The starting design is a 68-residue minibinder whose three helices lie against an NADPH-dependent FMN reductase from Acidimicrobiales. All structures and changes in binding here are computed, not measured.

Target: MHTLKITAIVGSLRSESVNGAVARAAIEVGSSHAEIELFSVADVPLYNGDIEQVALPAAVQALHDSVGAADGVLLFSPEYNGSFPAVTKNAIDWLSRPPRGWEGTPISMVVTTPGVRAGASLRTHFEAIMAFQPVRLFPSLGIGTCGEKITDGELSDAVARAELGNFVASFADFCR

Starting design: VDLEETPSEKYFLSALGLDEKTKEELEILLIAWQRQYDKNFVKNPGGSKTWERYYAKAIIRIKQALAQ

The two are predicted to dock like this:
């Protein structure tokens, strides 16, 4: 059986990001279902049509290549002002452009927030905009009250880890 | 007797988080999931019947939540 490959994009450039911690936890708790590989967007420039017109930046090409070789894509993102952080939306903007490495690809998001609504506003916004993309949308996951769930920079809460594992298992099944 | 959906179907439907959503958010989601259904299964009829069923049930659940 082919081992499923999932590209994980973390929507924060901070070295101690909560969403990075959740992405690392997903690699661990989902390892029996898929090989989840982190893609860093640190070198991806802000989308600019003038840049695109000249040549696709190397980091943007690498983003498309990673997503295009993957069986599924997961975004790990905080919620800023009820929506995407700039870095997350920027990755989506580039991926929506040629060569569209994500065409036909299963896509979802894990939103980790301090609030009790568990990122409901971003999750709704994500699903609304992804409906127009040539992807296979899977329901997003929200992890709320994250301040109580992170210990020493890692997702430690047993219930949150189990929920994340169930999510990855179901998303992996969707990717087959 | 198995009265429930498959494990993946149950997770897919529960992950919609409908009880966490406002009416306005549910209206947005209905449009989004209907568009995904049409794109993946109406315009591409060779797609998975299993996942088509899950999308269809999701749309029904959103409509039911809006009718409350």

The binder's first helix rests on target Phe138, Pro139 and Ser170, and the following loop meets Arg117 and Arg123. Its second helix runs from target Thr124 to the loop around Leu137, and its third reaches Phe174. Below, residues numbered above 100 are the target's and the rest are the binder's. Each variant is compared with the reference, the best design so far.

Ser8 grazes target Asp173, and Thr22 grazes Arg117. What do S8D and T22L do to binding?

Prediction: They impair it greatly, leaving no reliable pose. Asp8 would bring a negative charge near Asp173, which may contribute, though the two replacements cannot be separated.

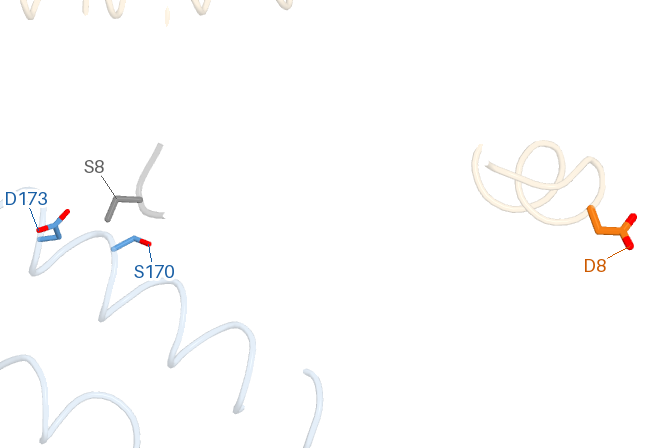
S8D near target Ser170 and Asp173, overlaid on the reference pose, with the old side chain gray, the new one orange and target residues blue. Only one of the repeated predictions is pictured each time, with dashes for its possible hydrogen bonds; the text goes by what most predictions agree on, which may be fewer bonds.

What is the effect of S8Q with L29F, where Ser8 brushes target Asp173 and Leu29 lies against Thr124 and Glu127?

Prediction: Negative. The binder's placement becomes uncertain. A rigid ring may fit poorly against these polar residues, or glutamine may be too long for position 8.

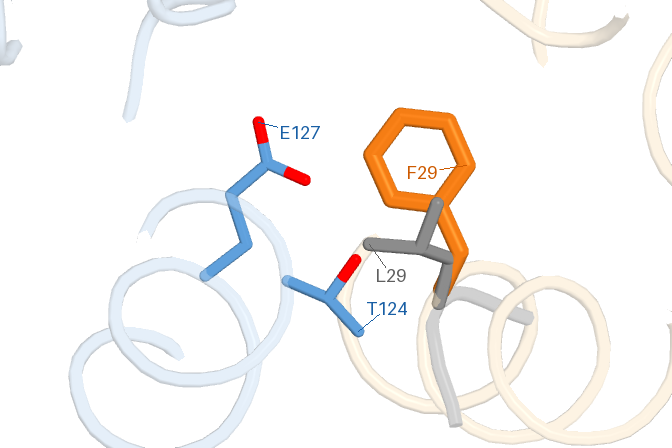
L29F with target Thr124 and Glu127.

Does a variant with S8F and E25V gain or lose affinity? Ser8 sits at the edge of target Asp173, while Glu25 forms a salt bridge with Arg117 and touches Thr124.

Prediction: It loses a great deal, and no dependable pose emerges. Valine cannot keep the salt bridge, and phenylalanine is a bulky substitute for serine.

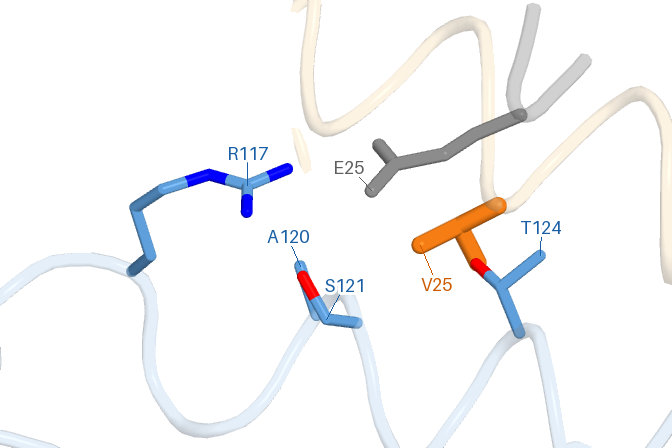
E25V overlaid on the reference pose, with target Arg117, Ala120, Ser121 and Thr124.

Glu20 pairs with target Arg123 and bonds through its backbone to Arg117. Gln36 touches Ala131 and Leu137 and hydrogen-bonds to the backbone of Val135 and Leu137. Are E20K and Q36N favourable or unfavourable?

Prediction: Neither; they look neutral, and the reference stays. Lys20 loses the salt bridge but keeps the backbone bond and rests on Arg117 and Ala118. The shorter Asn36 holds only Leu137. Lys21 and Trp33 shed some packing, while Lys39 gains a bond to the backbone of Met130, so gains may offset losses.

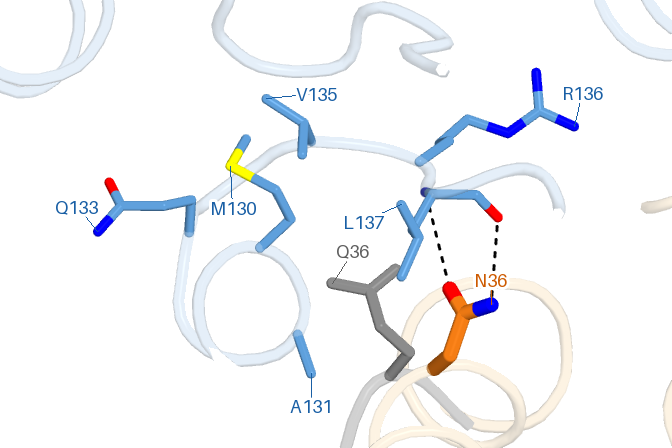
Q36N with target Met130, Ala131 and the loop around Leu137.

Lys21 touches target Ala120 close to the like-charged Arg123, and Ala32 skims Glu127, Ala128 and Ala131. How do K21F and A32Y affect recognition of the target?

Prediction: Recognition suffers, and the pose is in doubt. Tyrosine may crowd the target helix where alanine fits, but either replacement could be responsible.

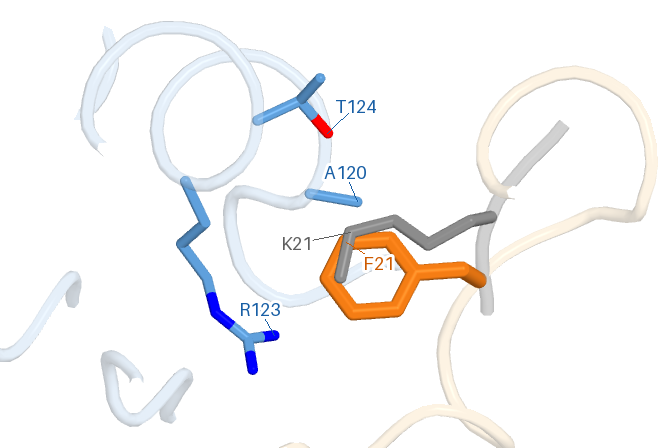
K21F with target Ala120, Arg123 and Thr124.

Trp33 hydrogen-bonds to target Glu127 and lies against it, Leu137, Phe138 and Pro139. Arg35 covers Ala131 and Phe132. If W33K and R35F were the only differences from the reference, would binding remain the same?

Prediction: No, it would fall sharply, with no trustworthy pose. Tryptophan offers both a broad nonpolar face and a hydrogen-bond donor, a combination that slender lysine probably cannot match. Phe35 may add to the cost.

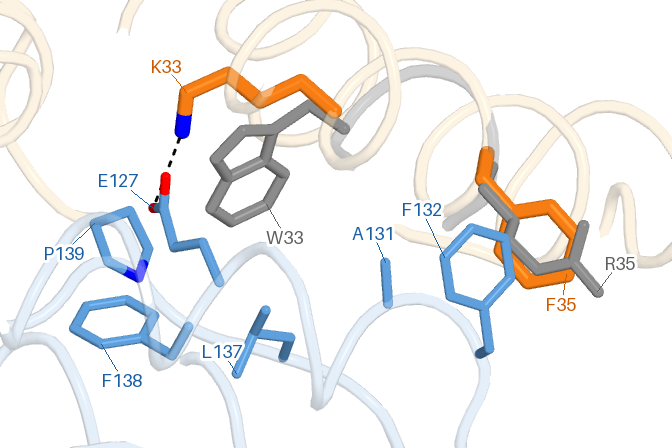
W33K and R35F with target Glu127, Ala131, Phe132 and Leu137 through Pro139.

What do F12Y and N40M do to binding, given that Phe12 rests on target Phe138 and Pro139 and Asn40 just reaches Val135 and Arg136?

Prediction: They impair it, and the binder finds no clear position. Tyrosine may push a hydroxyl into a nonpolar contact, while methionine gives up a polar amide beside the target loop.

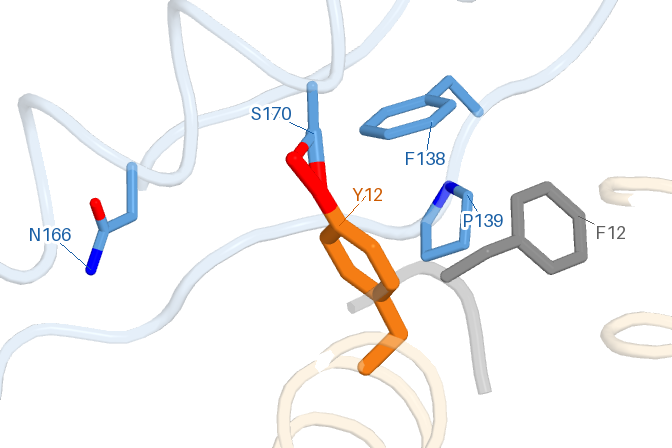
F12Y with target Phe138, Pro139, Asn166 and Ser170.

Phe12 meets target Phe138 and Pro139, and Arg35 meets Ala131 and Phe132. What, is the effect of F12S with R35V?

Prediction: Negative. The modelled arrangement is unreliable. Both side chains shrink, plausibly leaving two nonpolar patches uncovered.

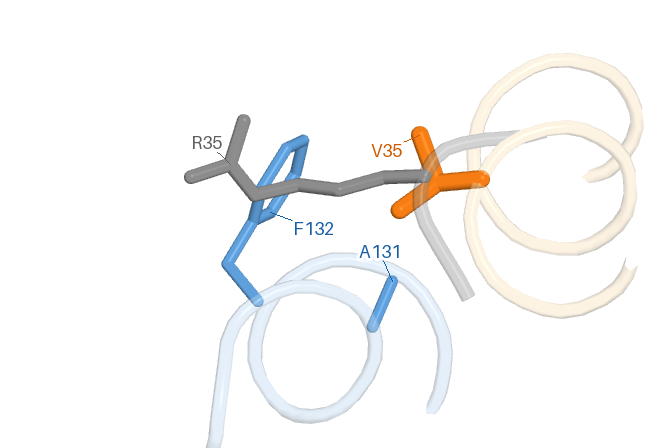
R35V with target Ala131 and Phe132.

Is affinity gained or lost with F12K and E25D, which replace the ring on target Phe138 and Pro139 and the acid paired with Arg117?

Prediction: Much is lost, and no convincing pose remains. Lysine would put a charge on a nonpolar patch. Aspartate keeps glutamate's charge but may lack the reach for Arg117.

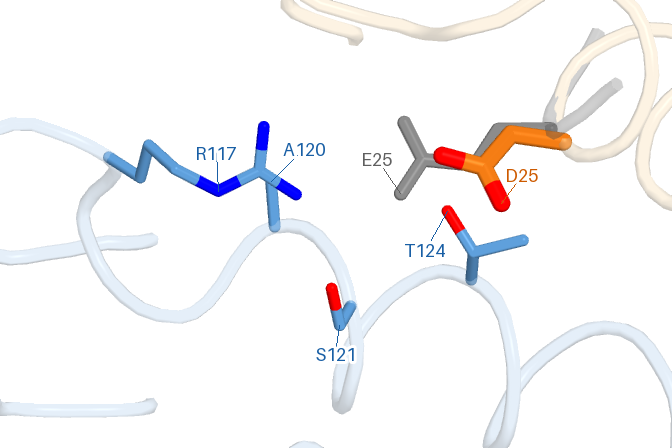
E25D with target Arg117, Ala120, Ser121 and Thr124.

Tyr11 leans on target Asn166, Phe167 and Ser170, and Ala32 lightly meets the helix around Ala128. Are Y11L and A32M favourable or unfavourable?

Prediction: Strongly unfavourable, with the pose unresolved. Leucine offers no polar tip to a partly polar surface. This is also another loss involving a larger residue at 32, suggesting that space there is tight.

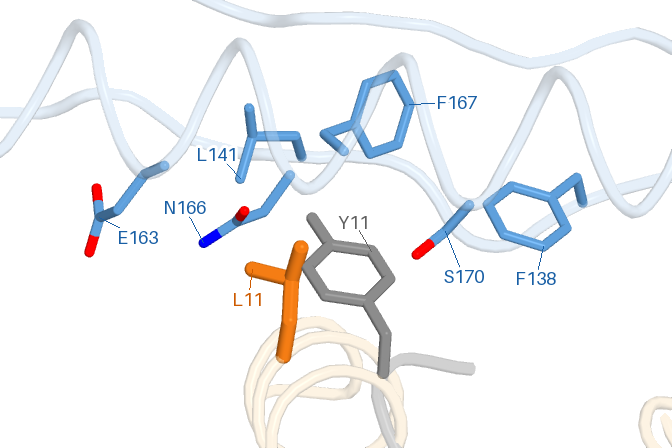
Y11L with target residues including Asn166, Phe167 and Ser170.

Gln36 and Tyr55 both hydrogen-bond to the backbone of target Leu137. Gln36 also bonds to Val135, and Tyr55 touches Phe174. What happens to recognition with Q36F and Y55I?

Prediction: It suffers, and the placement cannot be trusted. Neither new side chain can form hydrogen bonds, so the hold on the exposed loop backbone probably weakens.

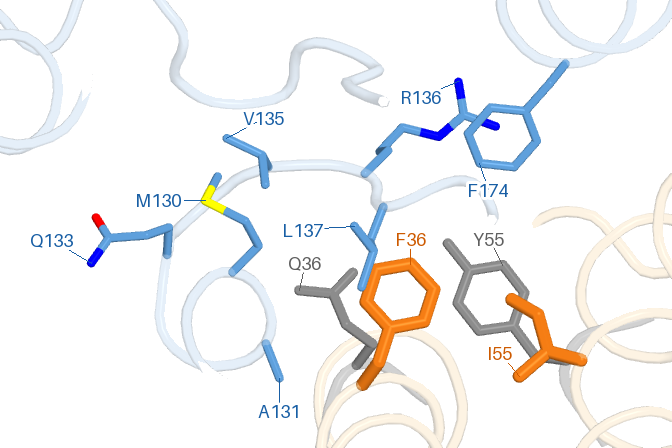
Q36F and Y55I with target residues including Ala131, Val135, Leu137 and Phe174.

Lys21 sits on target Ala120 near Arg123, and Lys39 bonds to the backbone of Gln133. Would binding stay the same with K21F and K39L?

Prediction: No, it would increase, and this variant becomes the reference. Phe21 lies against both Ala120 and Arg123, likely trading repulsion for packing. Leu39 only brushes Gln133 through Val135, while Gln36 gains a bond to the backbone of Ala131. The earlier loss with K21F now points toward its partner A32Y, although no variant tests K21F alone.

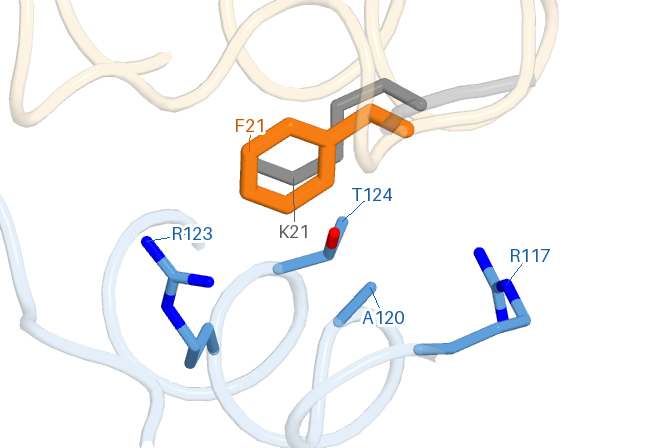
K21F with target Arg117, Ala120, Arg123 and Thr124.

In this reference, Phe12 covers target Phe138 and Pro139, and the backbone of Ala15 bonds to Arg123. What do F12L and A15V do to binding?

Prediction: They impair it. Leu12 keeps Phe138 but loses Pro139, Val15 retains the backbone bond, and Ser8 loses a hydrogen bond to Asp173. With tyrosine, serine and lysine at 12 also appearing in losing variants, this patch seems to prefer a plain aromatic ring.

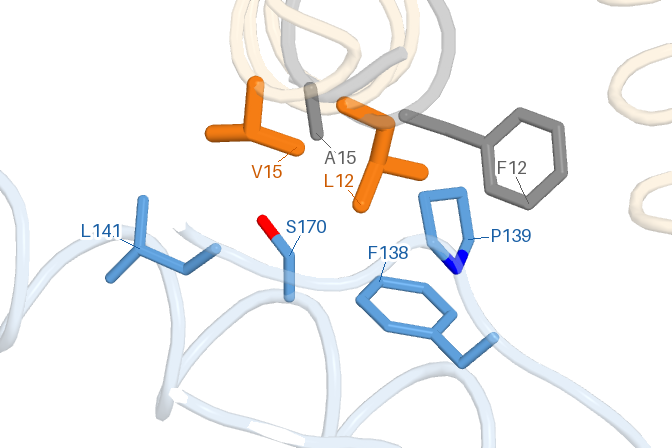
F12L and A15V with target Phe138, Pro139, Leu141 and Ser170.

Glu20 forms a salt bridge with target Arg123, and Thr22 hardly reaches Arg117. What is the effect of E20K with T22D?

Prediction: Neutral. The reference stays. Lys20 exchanges the salt bridge for hydrogen bonds involving the backbone at Val116 and Arg117, and Asp22 remains peripheral. The backbone of Leu16 gains a bond to Arg123, while Tyr11 leaves Phe167. Both E20K variants come out about level, suggesting that this salt bridge is replaceable.

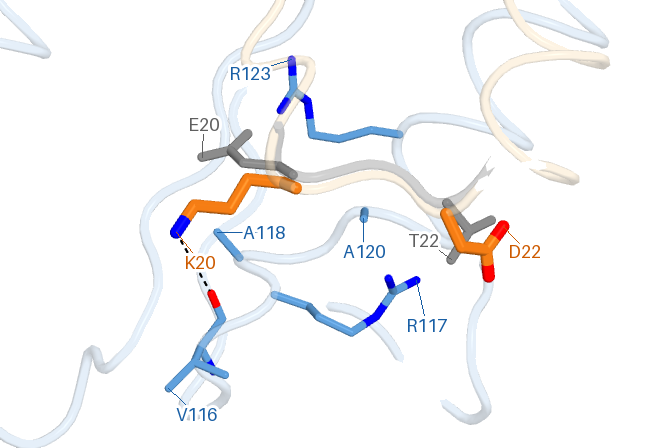
E20K and T22D with target Val116, Arg117, Ala118, Ala120 and Arg123.

Ile28 rests on target Thr124, and Leu39 skirts Gln133 through Val135. Does the variant with I28D and L39M gain or lose affinity?

Prediction: It loses affinity. Asp28 scarcely meets Thr124, and Met39 makes only glancing contact with Phe132 and Gln133. The lost nonpolar packing at 28 is the likelier cause.

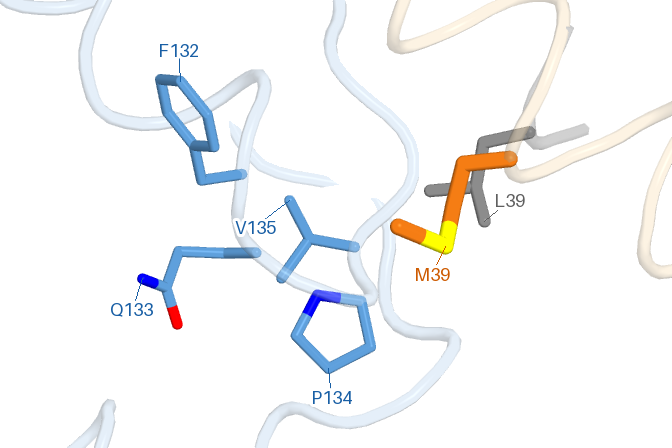
L39M with target Phe132 through Val135.

Are Y11R and L29R favourable or unfavourable, when Tyr11 lies on target Asn166, Phe167 and Ser170, and Leu29 on Thr124 and Glu127?

Prediction: Strongly favourable, giving a new reference. Arg11 stays on Ser170 and forms a salt bridge with Asp173. Arg29 keeps leucine's contacts and adds a salt bridge with Glu127. Phe12, Ala15 and Glu25 gain packing, while Gln36 loses its bond to Val135 and Trp51 leaves Asp173. Arginine probably suits both sites because its long stem packs while its tip reaches an acid, though the two share the credit.

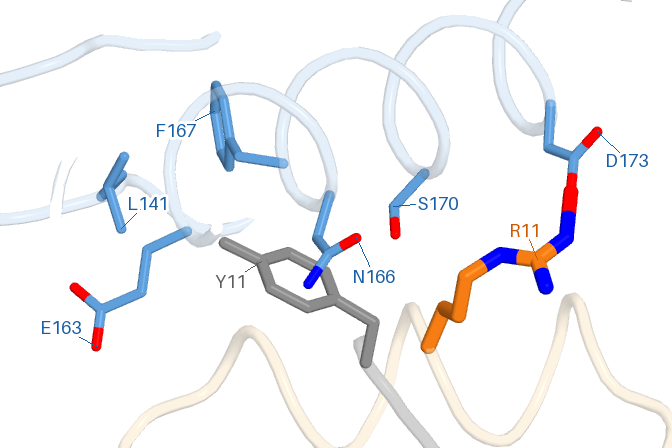
Y11R with target residues including Asn166, Phe167, Ser170 and Asp173.

Leu16 touches target Pro139, and Phe21 touches Ala120 and Arg123. How do L16Y and F21I affect recognition?

Prediction: Recognition suffers badly. Neither new residue keeps a lasting contact with the target. Glu20 loses its salt bridge, Ala15 and Glu25 lose packing, and Arg29 approaches the like-charged Arg123. New hydrogen bonds from Glu20 and Arg29 apparently cannot offset the loss of two nonpolar contacts.

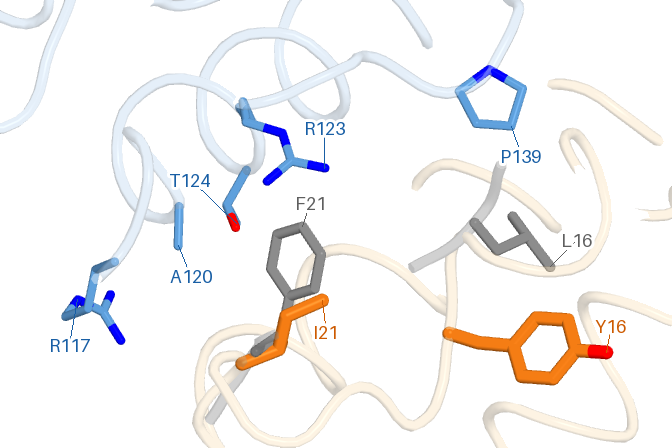
F21I and L16Y with target Arg117, Ala120, Arg123, Thr124 and Pro139.

Asp19 has no persistent contact with the target, while Trp51 rests on Arg136 and Phe174. Would binding remain the same with D19E and W51I?

Prediction: No, it would increase, and this variant becomes the reference. Glu19 also stays clear of the target, and Ile51 keeps only Phe174. The contacts do not explain the gain.

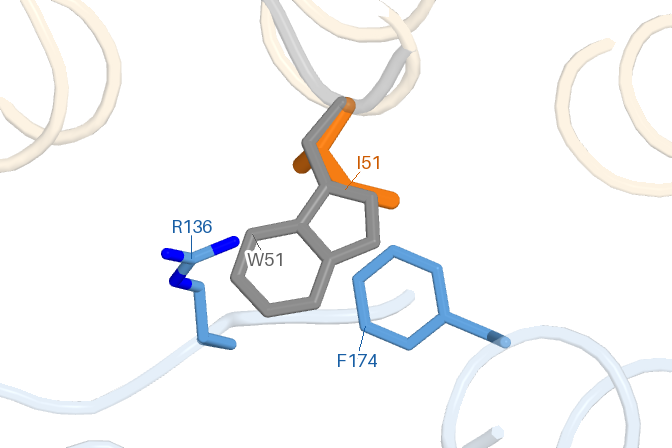
W51I with target Arg136 and Phe174.

That variant is the best overall, carrying Y11R, D19E, K21F, L29R, K39L and W51I. Its interface is confidently modelled, and it is predicted to bind far better than the starting design.

Final design: VDLEETPSEKRFLSALGLEEFTKEELEIRLIAWQRQYDLNFVKNPGGSKTIERYYAKAIIRIKQALAQ

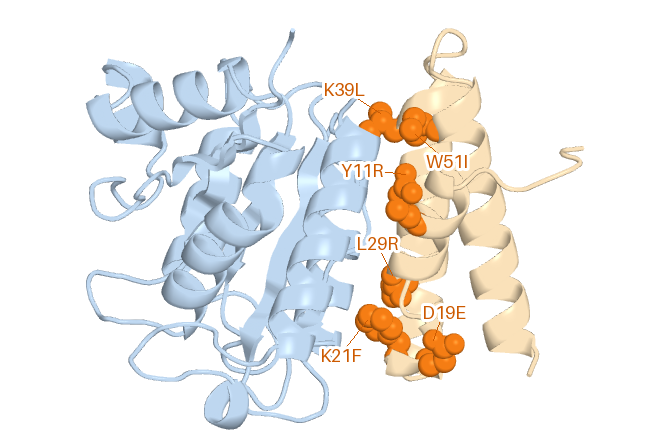
The whole final complex, with the target pale blue, the binder pale orange and side chains that differ from the start as orange spheres.

What does this target want from a binder? With the caution that replacements are only seen in pairs, the predictions favor a nonpolar centre flanked by matched charges. Phe12, Ala15, Leu16 and Trp33 cover the target patch from Leu137 to Pro139. Phe21 lies on Ala120 and Arg123, Ile28 on Thr124, and the long Arg35 on Ala131 and Phe132. Around them, Arg11 and Arg29 pair with target Asp173 and Glu127, and Glu25 pairs with Arg117.

The target's exposed loop backbone takes hydrogen bonds from an amide at 36, Asn40 and the hydroxyl of Tyr55. Target Phe174 is covered by Phe12, Ile51, Tyr54 and Tyr55. Position 20 tolerates either charge in the pairs tried, and position 39 does not need lysine.

The predictions favor keeping positions 8 and 32 small. They argue against replacing the rings at 12, 21 and 33, shortening or neutralising Glu25, putting an acid at 28, or removing the hydrogen-bonding groups at 36 and 55.